The surface to be recognised on bacterial adenylyl-sulfate kinase combined hydrophobic side chains, exposed backbone and scattered charges, spread over strands, loops and helices. A binder had to cover the nonpolar parts without depriving the polar groups of partners. Structures and outcomes alike were computed, with each effect resting on a modelled interface and none on measurement.

Target sequence: MGSLVLWFTGLPCSGKTTLSNEVKKELVQLGLGVEQLDGDQVRKKQSVFLGYSREDRMKNVADVVFQASHFSKDGIITLVSLISPYRSMREYAKKNLDLFMEIYVRCPLSVCESRDVKGMYRLSREGKIAHFTGISDPYEEPQNPDLIIDTDVSTVQNSVKKIMDYLAGRESLVRIDNAEK

Starting binder sequence: SSEELHRRIAEYLKHIARQKVENYLRKSGGDKDVRRKAEEFMRRIAAAKRSEEVLEILREILEAMRQ

Structure prediction before any mutation:
Amino acid sequence: MGSLVLWFTGLPCSGKTTLSNEVKKELVQLGLGVEQLDGDQVRKKQSVFLGYSREDRMKNVADVVFQASHFSKDGIITLVSLISPYRSMREYAKKNLDLFMEIYVRCPLSVCESRDVKGMYRLSREGKIAHFTGISDPYEEPQNPDLIIDTDVSTVQNSVKKIMDYLAGRESLVRIDNAEK
Amino acid sequence: SSEELHRRIAEYLKHIARQKVENYLRKSGGDKDVRRKAEEFMRRIAAAKRSEEVLEILREILEAMRQ
């Protein structure tokens, strides 16, 4: 039987960790086992420091995928919160995880920067941090995510409901020709 | 495809739900009412086609375990 991984991708300060924490609460209330992998926590636990080159980021995503694949054998749902800025990183995860749900936590850079909960955008703008996604490093927007959550216009509660509805297979069927592009 | 993804998610959740029923039954010590409920849960899990149905069954299993 395959494993289920919910993969939250997006800019720093887009709301990935907040959404993952709230989704975990919902899943636990249903009696489901949940494991979380958060980019900041994963880097703190690594025995080898990985830099921010494209190669290093690919090695980091491979490590996260390896850990996620092992949790699924215990009948749990894994939540990954990782900027994962390159499409190749997320495609690697998709290819190497059995059930992969890509959740694009979308938030305009200006809004993420205004939040700046860790002060990292400020430090990057001041030149004190190199390779910061959104400022000196690119974020490659997902082309075909399973779900897009716009955290600049949606409450946390509405965002969590949308994620849980998608997981449940409850999608809105009311579509009047999606003409906006 | 989204339809195929949702089908596979439902099957994965059914796998988890069966494990929960087995655990519920194992903790009961052979209680006849628990056995009857467990059998009913297993039939509903087998019949479920969508994740929403399985999630509702999971909620009910959890509630049953609290009693």
């Amino acid at each position: 039987m395959g494993s289920l991984v919910l993969w939250f991708t997006g800019l720093p300060c887009s709301g990935k960790t907040t959404l993952s924490n709230e989704v975990k609460k919902e899943l636990v209330q249903l009696g489901l086992g949940v494991e979380q992998l958060d980019g900041d926590q994963v880097r703190k636990k690594q025995s080898v420091f990985l830099g921010y080159s494209r190669e290093d980021r690919m090695k980091n995503v491979a490590d996260v995928v390896f850990q996620a694949s092992h949790f699924s054998k215990d009948g749990i749902i894994t939540l990954v919160s990782l900027i994962s800025p390159y499409r190749s990183m997320r495609e690697y995860a998709k290819k190497n995880l059995d059930l992969f749900m890509e959740i694009y936590v979308r938030c305009p850079l200006s809004v993420c920067e205004s939040r700046d909960v860790k002060g990292m955008y400020r430090l990057s703008r001041e030149g004190k941090i190199a390779h910061f996604t959104g400022i000196s490093d690119p974020y490659e927007e997902p082309q075909n995510p399973d779900l897009i959550i716009d955290t600049d216009v949606s409450t946390v509660q509405n965002s969590v409901k949308k994620i849980m509805d998608y997981l449940a297979g409850r999608e809105s069927l009311v579509r009047i020709d999606n003409a906006e592009k | 495809s989204s339809e195929e993804l949702h089908r596979r998610i439902a099957e994965y959740l059914k796998h988890i739900a069966r494990q929960k029923v087995e655990n519920y039954l194992r903790k009961s010590g052979g209680d006849k009412d628990v056995r009857r409920k467990a059998e009913e849960f297993m039939r509903r899990i087998a019949a479920a086609k969508r994740s929403e149905e399985v999630l509702e069954i999971l909620r009910e299993i959890l509630e049953a375990m609290r009693q």

This 67-residue minibinder met the target through its first and third helices. Each variant was made from, and compared with, the best design so far, called the parent. All substitutions were in the binder.

## Variant 1

Proline in place of Glu11, valine of Ile16, asparagine of Glu52 and glutamate of Arg59 brought a large predicted regression. Position 52, in the third helix, lost its salt bridge to the target's Arg170, and Val16 no longer reached the target's Gly75. Proline may also have strained the first helix, since it cannot donate a backbone hydrogen bond.

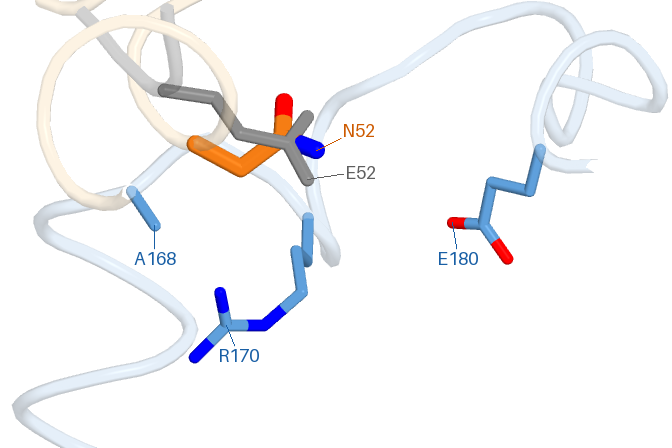
Asparagine (orange) in place of Glu52 (gray), with the target's Ala168, Arg170 and Glu180 in blue. In every panel, a dashed line is a polar contact in that particular model; the description keeps to bonds found in a majority of the models.

## Variant 2

With phenylalanine in place of His6, leucine of Arg8, aspartate of Glu11 and asparagine of Tyr12, the binder was predicted to bind far less tightly. In the first helix, Tyr12 had covered the target's first four residues and Leu99; asparagine reached only Ser3. Positions 6 and 8 also lost polar bonds to the target's Tyr166 and Asp98, respectively.

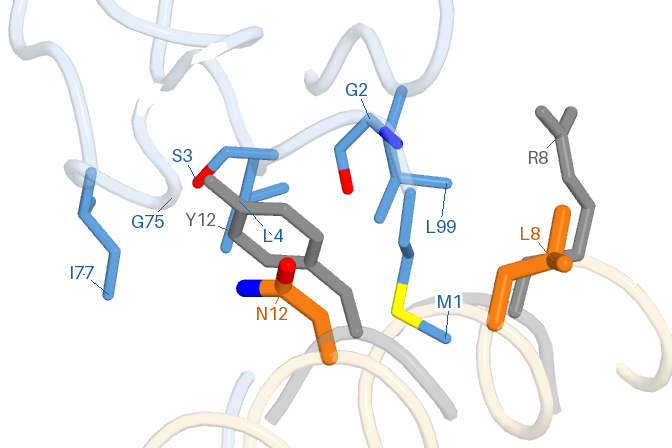
Asparagine and leucine in place of Tyr12 and Arg8, near the target's Ser3, Leu4 and Leu99.

## Variant 3

The variant with histidine in place of Arg8, lysine of Glu11, alanine of Leu55 and phenylalanine of Leu62 showed greatly reduced predicted binding. It could not be placed reliably on the target, so contacts offered no explanation.

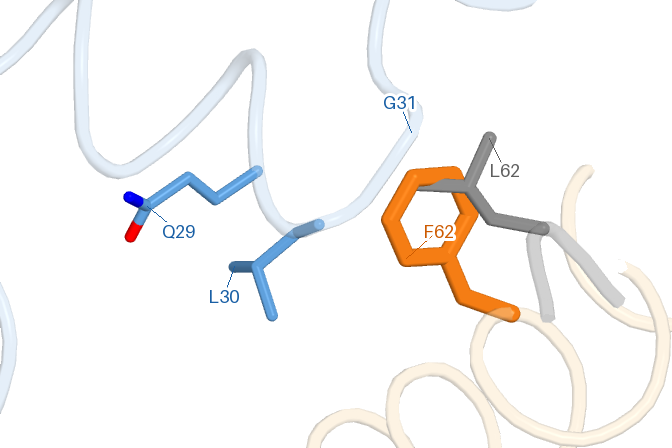
Phenylalanine in place of Leu62, near the target's Gln29, Leu30 and Gly31.

## Variant 4

Phenylalanine in place of Tyr12 and aspartate of Glu52 left predicted binding essentially unchanged. The ring still lay against the target's Gly2, Ser3 and Leu4, though the hydrogen bond to its Ile76 backbone disappeared. Asp52 kept the backbone bond to the target's Ala168 but lost the Arg170 salt bridge. Neither lost interaction appeared essential.

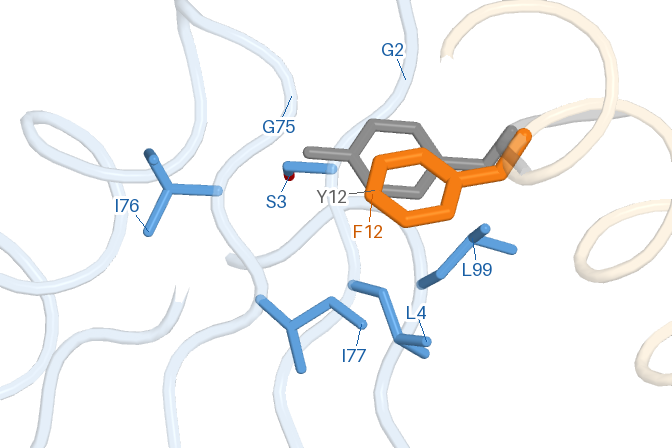
Phenylalanine in place of Tyr12, near the target's Ser3, Leu4 and Ile77.

## Variant 5

With phenylalanine in place of Arg8, glutamine of Glu11, valine of Gln19 and leucine of Lys20, binding was predicted to be much weaker. Arg8 and Lys20 had bonded to the target's Asp98 and Gly31, which nonpolar side chains could not do, but no dependable arrangement emerged to confirm that explanation.

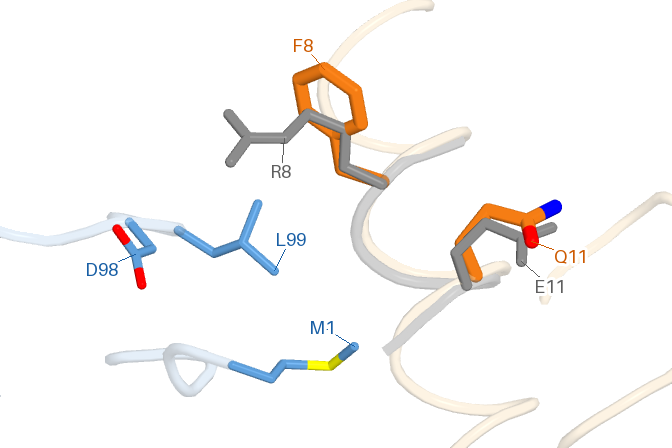
Phenylalanine and glutamine in place of Arg8 and Glu11, near the target's Met1, Asp98 and Leu99.

## Variant 6

The variant with glutamine in place of Tyr12, serine of Lys20, isoleucine of Ser51 and tyrosine of Arg59 showed sharply reduced predicted binding. Gln12 traded the ring's broad coverage for a hydrogen bond to the backbone of the target's Leu4. Positions 20 and 51 lost their bonds to the target backbone at Gly31 and Leu167.

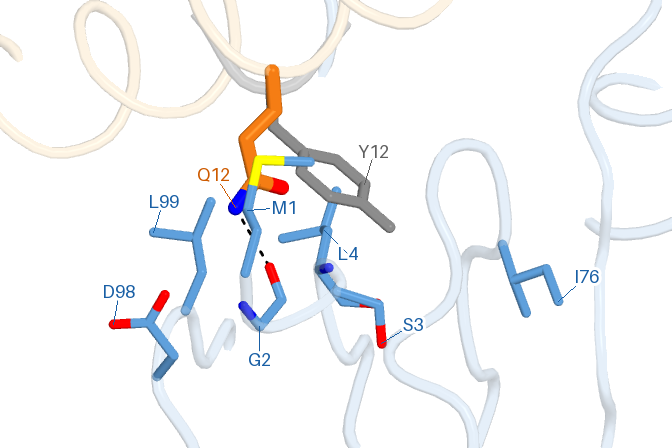
Glutamine in place of Tyr12, near the target's Leu4, Ile76 and Leu99.

## Variant 7

Alanine in place of Leu5, isoleucine of Tyr12 and tyrosine of both Leu58 and Leu62 produced a clear predicted regression. Ile12 preserved much of the ring's packing, and Tyr58 bonded to the backbone of the target's Gly31. However, the binder's Ile9 and Ile16 lost contact with the target's Leu4 and Leu32, and Arg8 lost its salt bridge, suggesting a less snugly seated first helix.

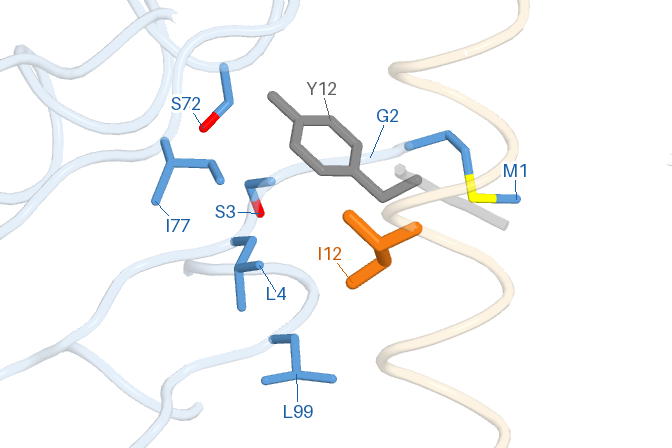
Isoleucine in place of Tyr12, near the target's Ser3, Leu4 and Leu99.

## Variant 8

With tryptophan in place of Ser2, valine of His6, histidine of Tyr12 and tyrosine of Leu13, the binder was expected to bind far less tightly. Its position on the target was too uncertain to reveal which of these first-helix substitutions mattered.

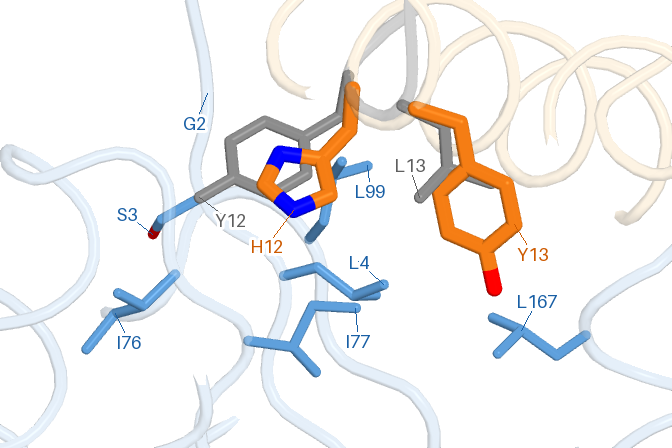
Histidine and tyrosine in place of Tyr12 and Leu13, overlaid on the parent's pose near the target's Leu4, Ile77 and Leu167.

## Variant 9

The variant with asparagine in place of His6 and glutamine of Lys20 showed reduced predicted binding. The original side chains had hydrogen-bonded to the target backbone at Tyr166 and Gly169's neighbourhood was covered by His6, while Lys20 had bonded to the target's Gly31. Both replacements only grazed these sites, suggesting that polarity was insufficient without reach.

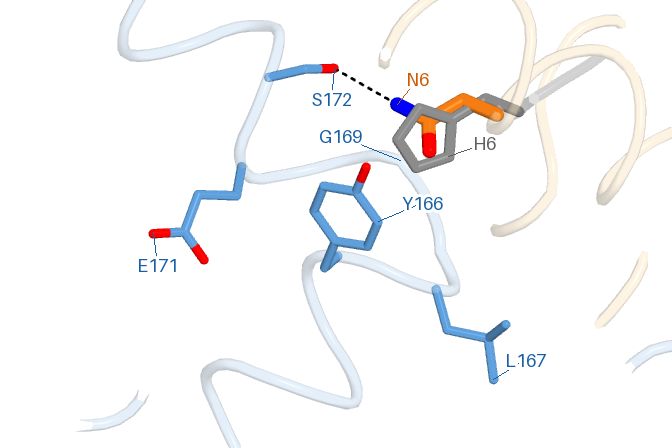
Asparagine in place of His6, near the target's Tyr166, Gly169 and Ser172.

## Variant 10

Methionine in place of His15, histidine of Ile16, phenylalanine of Glu52 and tryptophan of Leu55 gave a large predicted regression. Trp55 spread across the target's Leu27, Leu30, Leu32 and Leu167, but position 15 left the target's Met1, the binder's Ile9 left Leu167, and the Arg170 salt bridge vanished. Tryptophan may have crowded the patch, although the contacts did not establish a cause.

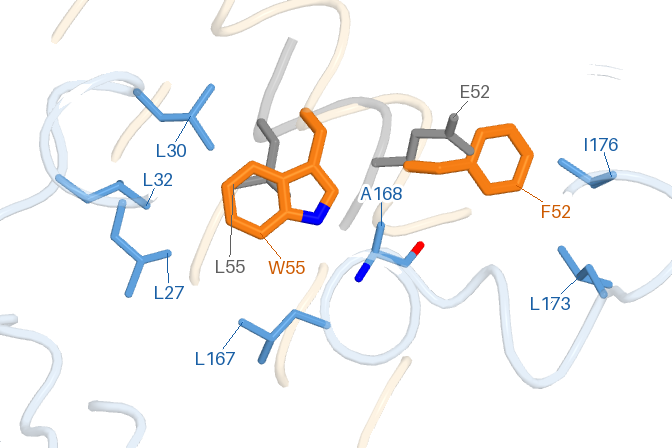
Tryptophan and phenylalanine in place of Leu55 and Glu52, near the target's Leu30, Leu167 and Ala168.

## Variant 11

With valine in place of Ile9 and phenylalanine of Leu55, the binder was predicted to bind more tightly. Leu55 had rested on the target's Ala168; phenylalanine also reached its Leu30 and Leu167, plausibly burying more hydrophobic surface from the third helix. Val9 kept the target's Leu4 and exchanged Leu167 for Met101. Both substitutions passed into the new parent.

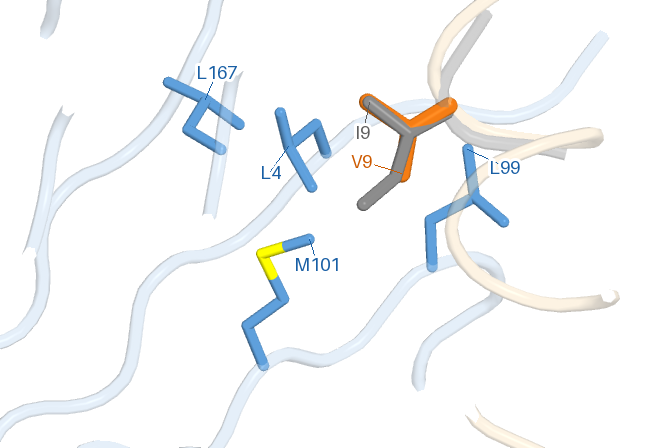
Valine in place of Ile9, near the target's Leu4, Met101 and Leu167.

## Variant 12

The variant with isoleucine in place of Leu5, lysine of Tyr12, glutamine of Glu52 and tyrosine of Leu62 showed greatly reduced predicted binding. Lys12 bonded to the backbone of the target's Gly2 but packed only against Leu4, and a charge beside that nonpolar residue may have been costly. Gln52 replaced the salt bridge to the target's Arg170 with a hydrogen bond.

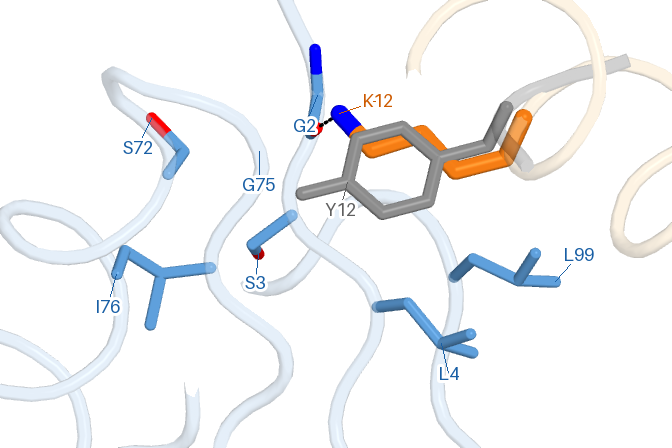
Lysine in place of Tyr12, near the target's Gly2, Leu4 and Leu99.

## Variant 13

Glutamine in place of Arg8, threonine of Val9, aspartate of His15 and lysine of Glu52 made little predicted difference, and the parent was kept. The salt bridges to the target's Asp98 and Arg170 both disappeared, while Gln8 still lay against its Leu99 and Thr9, shaped like valine, against Leu4 and Met101. Packing apparently mattered more than these charge pairs.

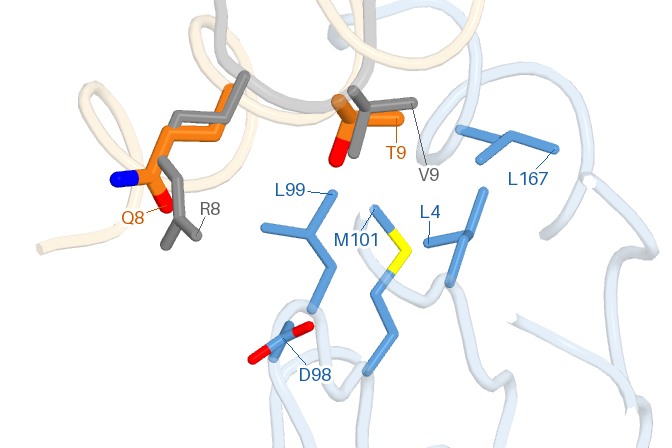
Threonine and glutamine in place of Val9 and Arg8, near the target's Leu4, Asp98 and Leu99.

## Variant 14

With methionine in place of Leu5, glutamine of His6, isoleucine of Val9 and glutamine of Ile16, binding was predicted to tighten. Met5 moved from the target's Met101 to Tyr166. Gln6, longer than the earlier asparagine, preserved the hydrogen bond to that tyrosine's backbone. The restored Ile9 regained the target's Leu167, Gln16 added Gly75, and the binder's Phe55 reached Met164. All four substitutions were carried forward, their separate contributions unresolved.

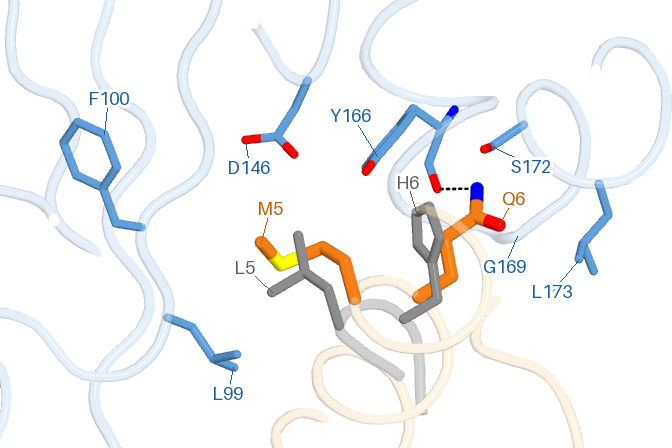
Glutamine and methionine in place of His6 and Leu5, near the target's Tyr166, Gly169 and Ser172.

## Variant 15

The variant with valine in place of both Ser2 and Tyr12 showed essentially unchanged predicted binding and was not adopted. Val12 retained only the target's Leu4, and Val2 exchanged a hydrogen bond to its Ser172 for packing against Tyr166. New bonds from the binder's Gln16 to the target backbone at Gly33 and Gly75 may have compensated for the missing ring.

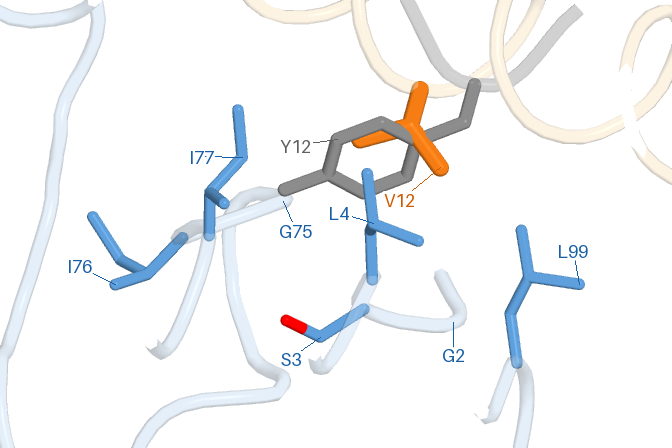
Valine in place of Tyr12, near the target's Leu4, Ile77 and Leu99.

## The resulting binder

Variant 14 was the best overall, with a confidently modelled interface. It differed from the start at Met5, Gln6, Gln16 and Phe55.

Final sequence: SSEEMQRRIAEYLKHQARQKVENYLRKSGGDKDVRRKAEEFMRRIAAAKRSEEVFEILREILEAMRQ

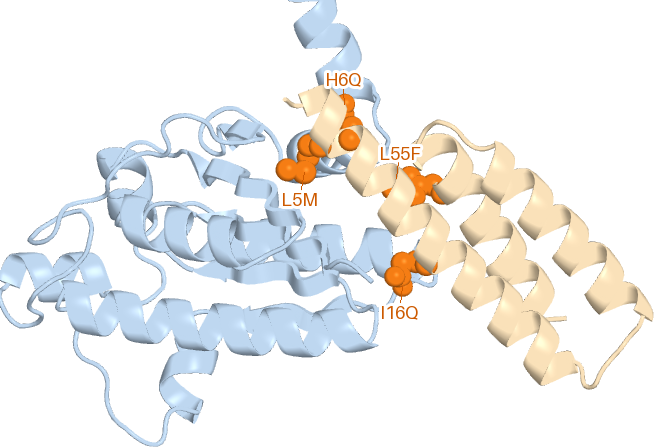
The final complex, with the target pale blue, the binder pale orange and side chains differing from the start as orange spheres.

The predictions favored hydrophobic contact at three binder positions: isoleucine or valine at 9 against the target's Leu4, phenylalanine at 55 over its Leu30, Met164, Leu167 and Ala168, and a largely nonpolar residue at 12 beside Leu4. Tyrosine or phenylalanine served at 12, as did valine in one context. Around this core they favored donors long enough to reach the target backbone, glutamine or histidine at 6 and lysine at 20, with methionine at 5 and glutamine at 16 as part of the best combination. The salt bridges from positions 8 and 52 appeared optional.

The predictions argued against strongly polar or charged residues at 12, shorter donors at 6 and 20, proline within the first helix, and alanine or tryptophan at 55, although each was tested only alongside other substitutions.